Client: What surface does this nanobody cover on its target, the pyridoxamine 5'-phosphate oxidase family protein from a Dehalococcoidia bacterium?

Consultant: It covers neighbouring strands, the end of a helix and nearby loops. Every structure and outcome here is a computed estimate of the interface, with no laboratory measurement behind it.

Client: These are the sequences, each numbered consecutively, without antibody numbering.

Target: MEGGMQFTFRELTDAEKDEFLKNNFWGILCFGGDEPYGVPIGYQYVNGNVIMGFAPTGRKMECVKRGRKVCFTICTPAAISPNFKEAYPFTSVIIDGDLEEIAEADRASYGLGPMPPGLKGVSFRIKQKRVGTLLSGLGP

Starting nanobody: QVQLVESGGALVQPGGSLRLSCAASGFTVSLGLARWYRQAPGKEREWVAGMLPPGFLTSYEDSVKGRFTISRDDARNTVYLQMNSLKPEDTAVYYCNVLTGGNYWGQGTQVTVSS

Structure prediction before any mutation:
């Protein structure tokens, strides 16, 4: 009997999660509160840390001033296609945590180069409190 | 056609310097995560350096910090790795990698550090 679509779900292993984070470069960073905000942002995965940078002003920095709790979502379909079935397996990593600013003196310990002279910006890592992972399949 | 081509690998003495280039065609390098990897004989490919837009997020593997610098030239659509104070353990094939809409790799350039 053909049962149509059947979704399957499992968590990633730690190795699969690390490989997934290394092979992606952006996600959606979400701030809560009275004025919630979700924004696409690039990241690097360095020595187990998710690291991102903000311009020194703007809405992201205004959100940080109100609170540093964030949810960062990275997800990747198997393919981008008009046939939605080709998006499976679909992988996601959702990180709940607090943004923690990386001061210039600490940049080397997180694997970062020095801030270029004259360039302004603020670097953050996510101090991870919970990491949810999911591999969604389409099968029997 | 998407292509990454590395150049600049050479034989150098310990303490020497090299600059590797990675020229991209078919996409814009500055829109993605640019990285350098290396693979020594008999070893797995290892990450060396990364750079994210905007260009102040540069990152380095511990053994190369302070010696290697990743940079880019947007007008030439090219990524660079400046390697200073080279050591014999830096001997490897160096690969350029860019994550954007896809995960693209060059074919590599050989760096050999030997007296």
């Amino acid at each position: 009997m053909e049962g149509g679509m059947q979704f399957t779900f499992r968590e990633l292993t730690d190795a699969e999660k690390d490989e997934f984070l290394k092979n992606n470069f952006w996600g959606i960073l979400c701030f809560g509160g009275d004025e919630p905000y979700g924004v696409p942002i690039g990241y690097q995965y360095v020595n187990g840390n998710v690291i991102m940078g903000f311009a020194p002003t703007g809405r992201k920095m205004e959100c940080v001033k109100r609170g540093r709790k964030v949810c960062f979502t990275i997800c990747t379909p198997a393919a981008i296609s008009p046939n939605f079935k080709e998006a499976y397996p679909f992988t996601s990593v959702i990180i709940d945590g607090d943004l923690e600013e990386i001061a210039e003196a600490d940049r080397a310990s997180y694997g970062l180069g020095p801030m270029p002279p004259g360039l302004k910006g603020v670097s953050f890592r996510i101090k991870q409190k919970r990491v949810g992972t999911l591999l969604s399949g389409l099968g029997p | 056609q998407v292509q990454l081509v590395e150049s600049g690998g050479a034989l150098v003495q310990p303490g020497g310097s090299l600059r590797l280039s990675c020229a991209a065609s078919g996409f814009t390098v500055s829109l993605g995560l640019a990285r350098w990897y290396r693979q020594a004989p008999g070893k797995e490919r290892e990450w060396v350096a990364g750079m994210l837009p905007p260009g102040f997020l540069t990152s380095y593997e511990d053994s190369v910090k302070g010696r290697f610098t990743i940079s880019r030239d947007d007008a030439r659509n090219t990524v660079y790795l400046q390697m200073n104070s080279l050591k014999p353990e830096d001997t490897a094939v160096y690969y350029c990698n860019v994550l954007t809409g896809g995960n693209y790799w060059g074919q590599g350039t050989q760096v050999t550090v030997s007296s």

Each round modifies the parent sequence, meaning the best nanobody so far. What does M51N do in CDR2, where methionine grazes the target's Q44?

Consultant: Predicted affinity is much higher, and this becomes the parent sequence. Asparagine also just grazes Q44, while the binder's F56 stops packing against the target's L119. These contacts don't explain the gain.

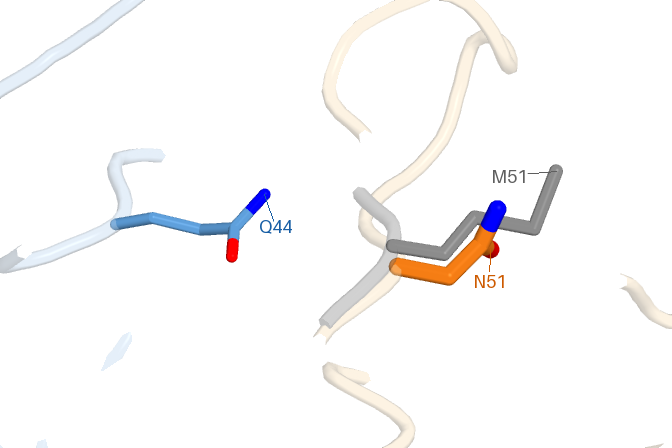
M51N beside Q44, with the old side chain in gray, the new one in orange and the target in blue. Throughout, dashed lines are the polar contacts of just the one model drawn; the discussion ignores those that don't recur across predictions.

Client: What about R35Y? This CDR1 arginine hydrogen-bonds to the backbone of the target's K22.

Consultant: It is predicted to be very harmful, and no reliable binding pose emerges. Arginine's long, flexible side chain probably reaches a backbone carbonyl at the helix end that a rigid tyrosine cannot.

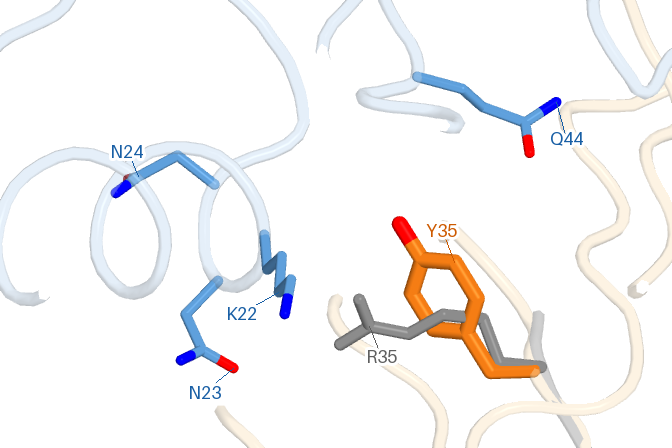
R35Y overlaid on the parent pose, with the target's K22, N23, N24 and Q44.

Client: And L33A, L52F and F56N together? On the target, L33 lies against F25 and Q44, and L52 against G42, Y43 and Q44. F56 packs against G53, M115, P116 and G121, with a backbone hydrogen bond to R107.

Consultant: Predicted affinity is far lower, and the placement becomes uncertain. Two hydrophobic side chains shrink while another grows, so lost packing and crowding are both plausible, but neither can be singled out.

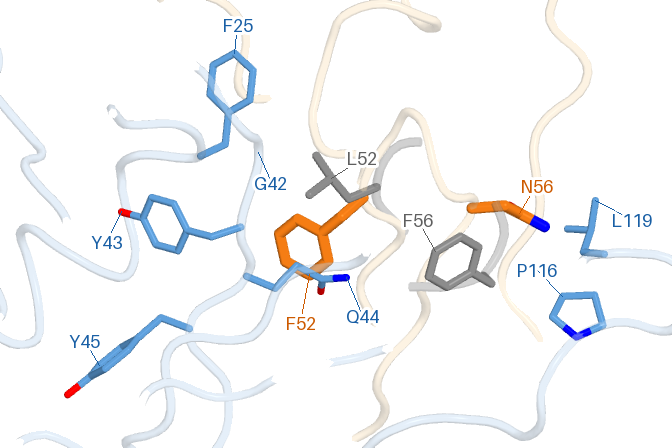
F56N and L52F overlaid on the parent pose, near target residues including Y43, Q44 and P116.

Client: How do G50L, F56Y and N103T fare? G50 brushes the target's Q44, F56 sits between its strand and loop, and N103 in CDR3 brushes its N23.

Consultant: The combination is predicted to be very harmful, with no dependable pose. Leucine may crowd the interface, or tyrosine's hydroxyl may lack a partner; the effects can't be separated.

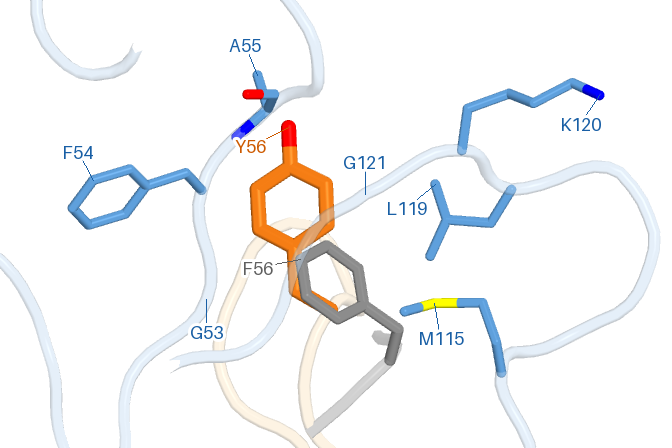
F56Y among target residues including G53, M115, L119 and G121.

Client: What happens with L99D? This CDR3 leucine rests on the target's N23, N24 and F25.

Consultant: Predicted affinity is much lower, and the nanobody has no clear position. Aspartate probably gives up hydrophobic contact with F25 and puts a charge where shedding water is costly.

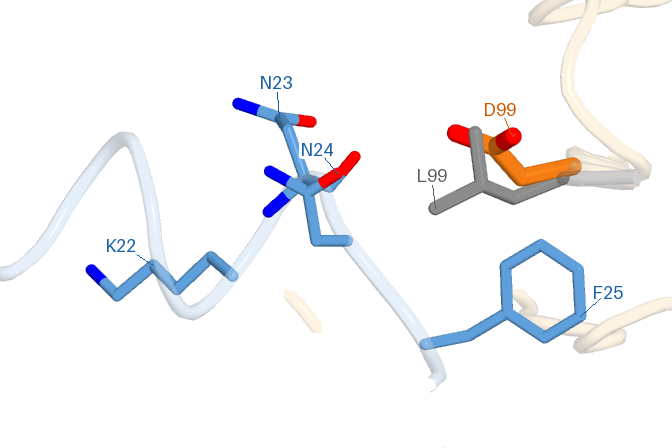
L99D overlaid on the parent pose, with the target's K22, N23, N24 and F25.

Client: Suppose F56L is the only replacement, changing the ring that packs against the target's G53, M115, P116 and G121?

Consultant: Predicted affinity is lower. Leucine keeps the backbone bond to R107 and most of the packing, but trades P116 for L119. The binder's L57 also shifts from the target's G53 to I51. A flat ring likely fills this glycine-lined space better than a branched chain.

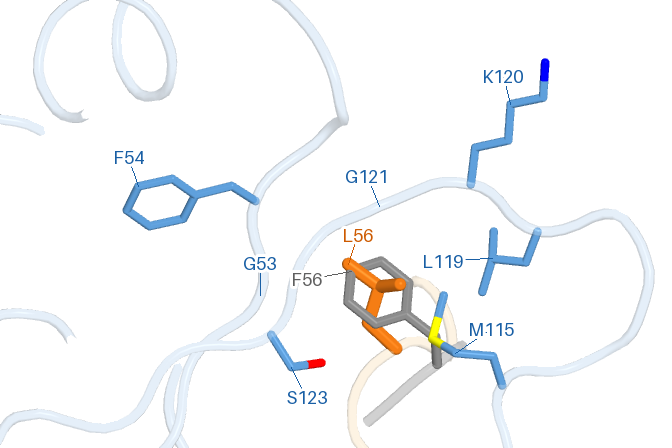
F56L among target residues including G53, M115, L119 and G121.

Client: What of T100L in CDR3, where threonine only skims the target's F25?

Consultant: That replacement is predicted to be very harmful. Leucine skims F25 too, so the contacts offer no explanation. Threonine might help shape the loop that presents the binder's L99.

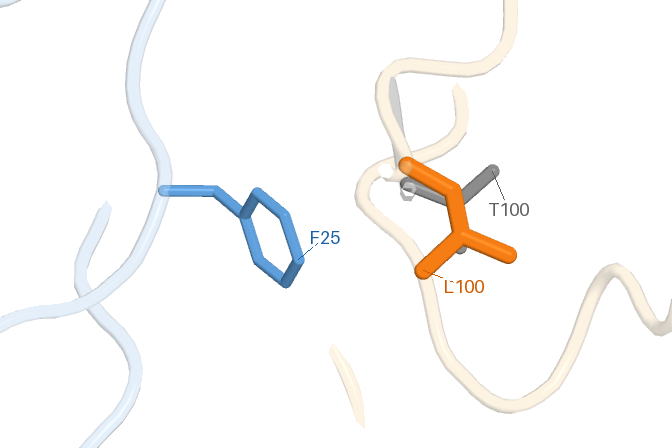
T100L beside the target's F25.

Client: And L57S? This CDR2 leucine packs against the target's M52 and G53, and its backbone hydrogen-bonds to Q44.

Consultant: Predicted affinity is far lower, and no trustworthy pose remains. Serine could still make a backbone bond, so the likelier loss is leucine's nonpolar bulk against the strand.

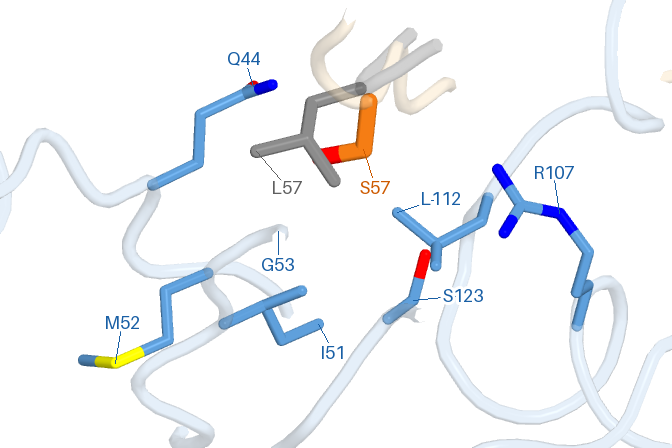
L57S overlaid on the parent pose, near target residues including Q44, M52 and G53.

Client: What about L31I, G55S and N103D? All three positions touch the target lightly: L31 at F25, G55 at P116 and L119, and N103 at N23.

Consultant: Together they are predicted to be very harmful. I31 still brushes F25, S55 brushes only L119, and D103 has no persistent contact. Such small differences neither explain the drop nor identify its source.

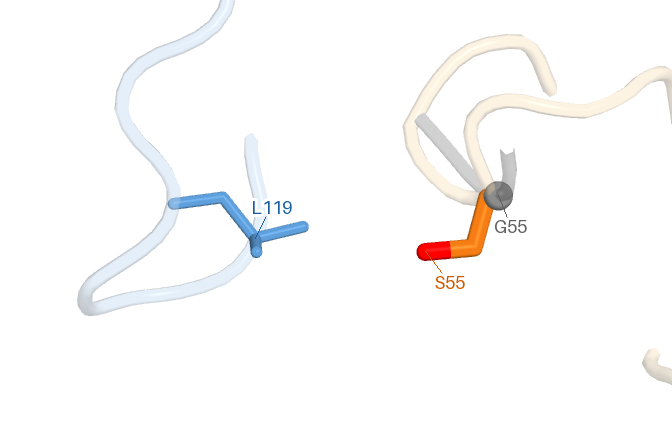
G55S beside the target's L119.

Client: How does L33W fare, replacing the CDR1 leucine that lies against the target's F25 and Q44?

Consultant: Predicted affinity is much lower, with no convincing pose. Tryptophan is hydrophobic too, but probably too large for the space between them.

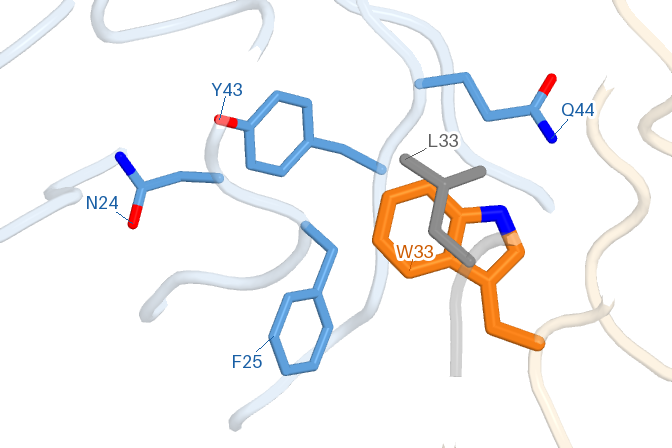
L33W with the target's N24, F25, Y43 and Q44.

Client: And L31M, at the CDR1 leucine that grazes the target's F25?

Consultant: It is predicted to be harmless but brings no clear gain, so the parent sequence stays. Methionine grazes F25 similarly, suggesting this peripheral position accepts another flexible, nonpolar chain.

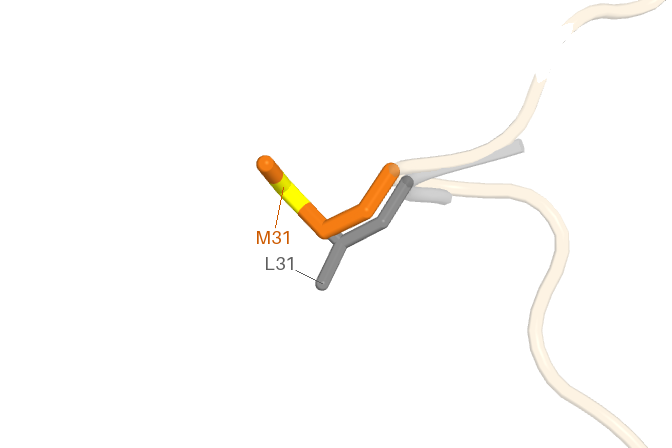
L31M, with no target residue close enough to be drawn.

Client: What does G50N do? This CDR2 glycine is only in passing contact with the target's Q44.

Consultant: Predicted affinity is lower. Asparagine gains a hydrogen bond to Q44, but the binder's L33 stops packing against that residue. The new bond may disturb an arrangement worth more than the bond itself.

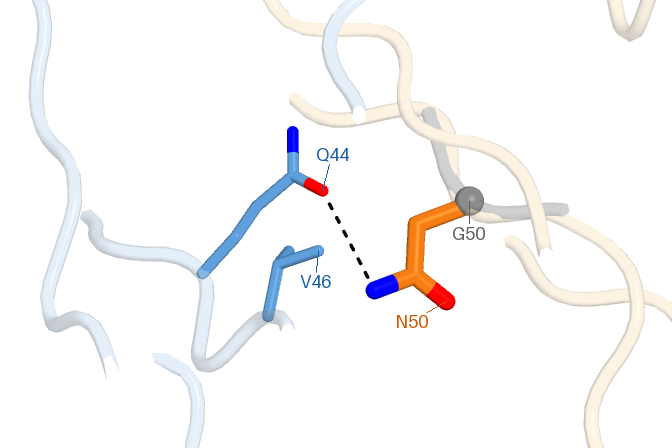
G50N with the target's Q44 and V46.

Client: What about R35G, F56I and S59Y? On the target, R35 bonds to K22's backbone, F56 packs between G53 and the M115 loop, and S59 hydrogen-bonds to Q44 while touching V46.

Consultant: This set is predicted to be very harmful, leaving the pose unresolved. Glycine cannot make arginine's side-chain bond, isoleucine lacks the ring, and tyrosine is much larger than serine. Any of these could contribute.

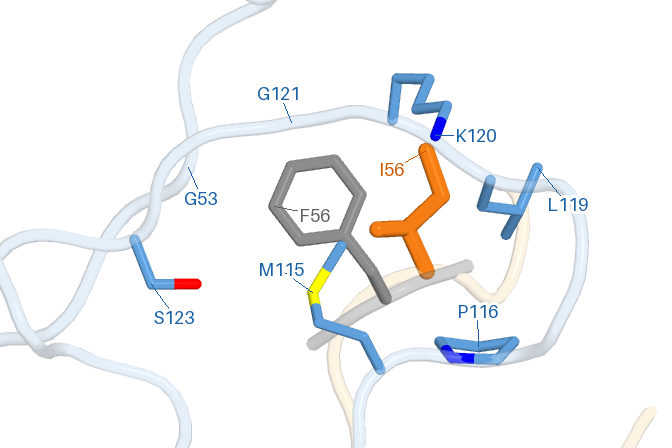
F56I overlaid on the parent pose, near target residues including G53, M115 and P116.

Client: And L33F, G50V and G55A? L33 packs against the target's F25 and Q44, while G50 skims Q44 and G55 skims P116 and L119.

Consultant: Predicted affinity is far lower, and no pose is credible. Every replacement adds bulk, two of them beside Q44, so crowding is a reasonable guess for the group.

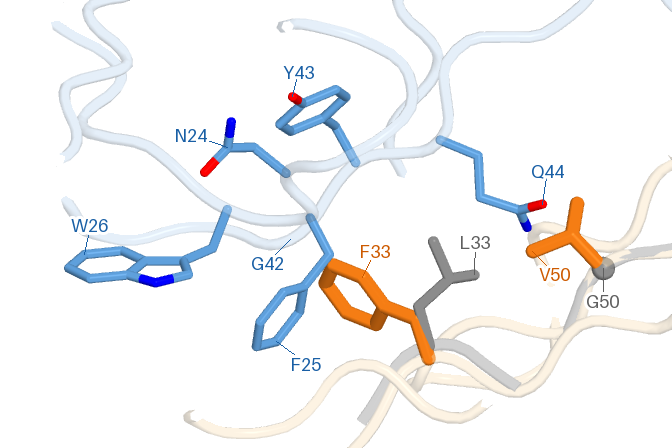
L33F and G50V overlaid on the parent pose, near target residues including F25, Y43 and Q44.

Client: How do N51M, L52G and G55E fare? N51 grazes the target's Q44, L52 lies against G42, Y43 and Q44, and G55 brushes P116 and L119.

Consultant: They are predicted to be helpful and give the new parent sequence. The restored M51 still grazes Q44, G52 makes a backbone hydrogen bond to it, and E55 packs against L119. The binder's P53 now meets the target's G42, and L57 gains the target's Q44 and I51 while losing G53. Removing leucine may let CDR2 settle closer to the strands, though no single replacement can take the credit.

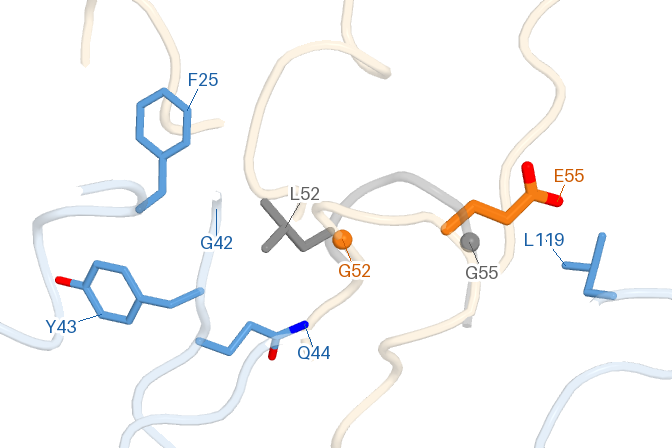
L52G and G55E with the target's F25, G42, Y43, Q44 and L119.

Client: What about M51Y, S59R and T100L? M51 grazes the target's Q44, S59 bonds to Q44 and touches V46, and T100 skims F25.

Consultant: Predicted affinity is much lower. R59 keeps the bond and packs against Q44, V46, G111 and L112, and the binder's K65 gains G111. Y51 has no lasting contact, and L100 still skims F25. However, the binder's R35 loses its bond to K22, and L33 and L57 stop packing against Q44. Those losses may outweigh the gains, and T100L was already unfavourable alone.

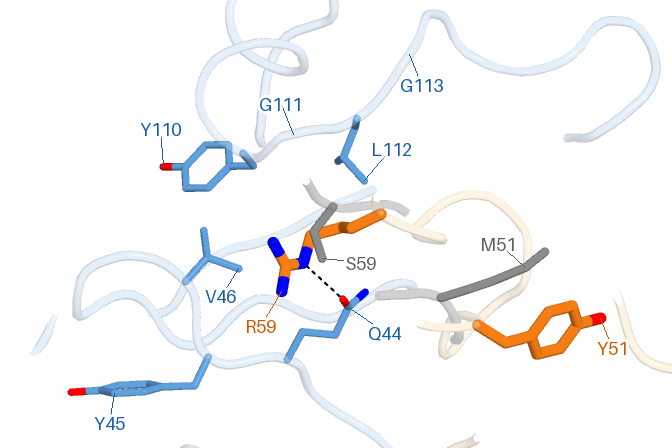
S59R and M51Y near target residues including Q44, V46, G111 and L112.

Client: And L57F? The leucine now packs against the target's Q44, I51, M52 and L112, with its backbone bonded to Q44.

Consultant: It is predicted to be very harmful. Phenylalanine keeps all of those contacts and adds Y43, so the contacts alone don't account for it. Since serine also fared poorly, this spot probably needs leucine's size and shape.

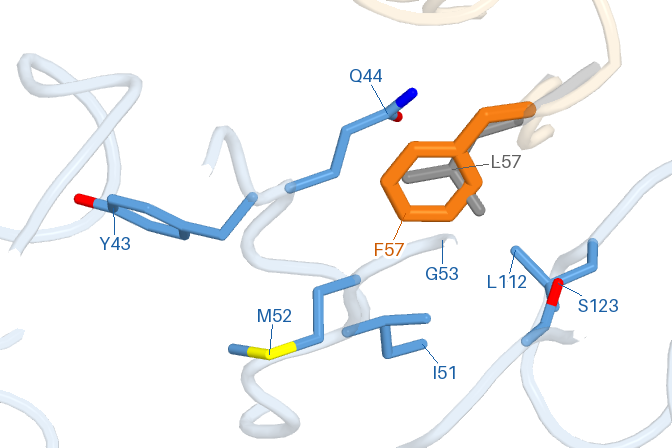
L57F among target residues including Y43, Q44, I51, M52 and L112.

Client: What does L99F do, where leucine rests on the target's N23, N24 and F25?

Consultant: Predicted affinity is far lower, without a settled pose. Taken with the aspartate result, this suggests the patch wants a nonpolar side chain but cannot accommodate a ring.

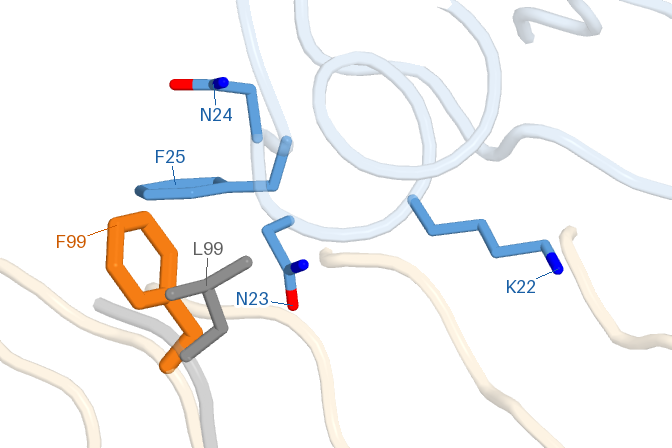
L99F overlaid on the parent pose, with the target's K22, N23, N24 and F25.

Client: Which design comes out best overall?

Consultant: The one made by N51M, L52G and G55E. With M51 restored, it differs from the start only by L52G and G55E. Its predicted affinity is much higher than the start's, and its interface is modelled with confidence.

Final nanobody: QVQLVESGGALVQPGGSLRLSCAASGFTVSLGLARWYRQAPGKEREWVAGMGPPEFLTSYEDSVKGRFTISRDDARNTVYLQMNSLKPEDTAVYYCNVLTGGNYWGQGTQVTVSS

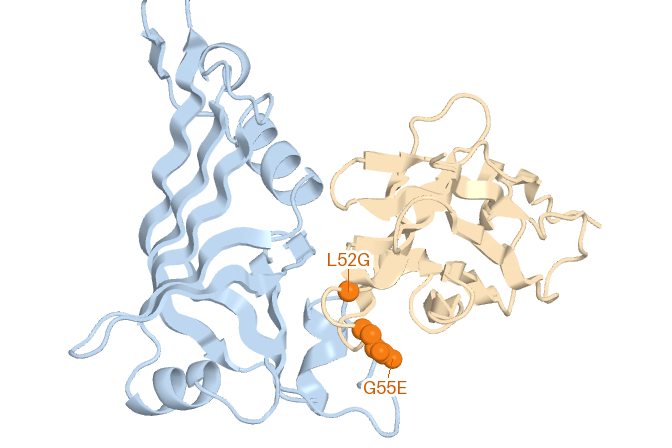
The final complex, with the target pale blue, the binder pale orange and side chains that differ from the start as orange spheres.

Client: So what does this target want from a binder?

Consultant: The predictions favor a close fit around the target's Q44, which hydrogen-bonds to the binder's S59 and the backbones of G52 and L57. They favor leucine at binder positions 33, 57 and 99, phenylalanine at 56 against the target's G53 and M115 loop, and arginine at 35 to reach K22. Glycine at 52 and glutamate at 55 are favored as a pair. The binder's T58, Y60 and K65 also bond to the target's backbone at G113, G111 and A108, though replacements there are untested.

The predictions argue against aromatic rings at 33, 35, 57 and 99, small polar residues at 57 and 99, and leucine at 100, and they favor leaving 50 as glycine. An added contact is no guarantee of higher predicted affinity, especially when it displaces an existing one.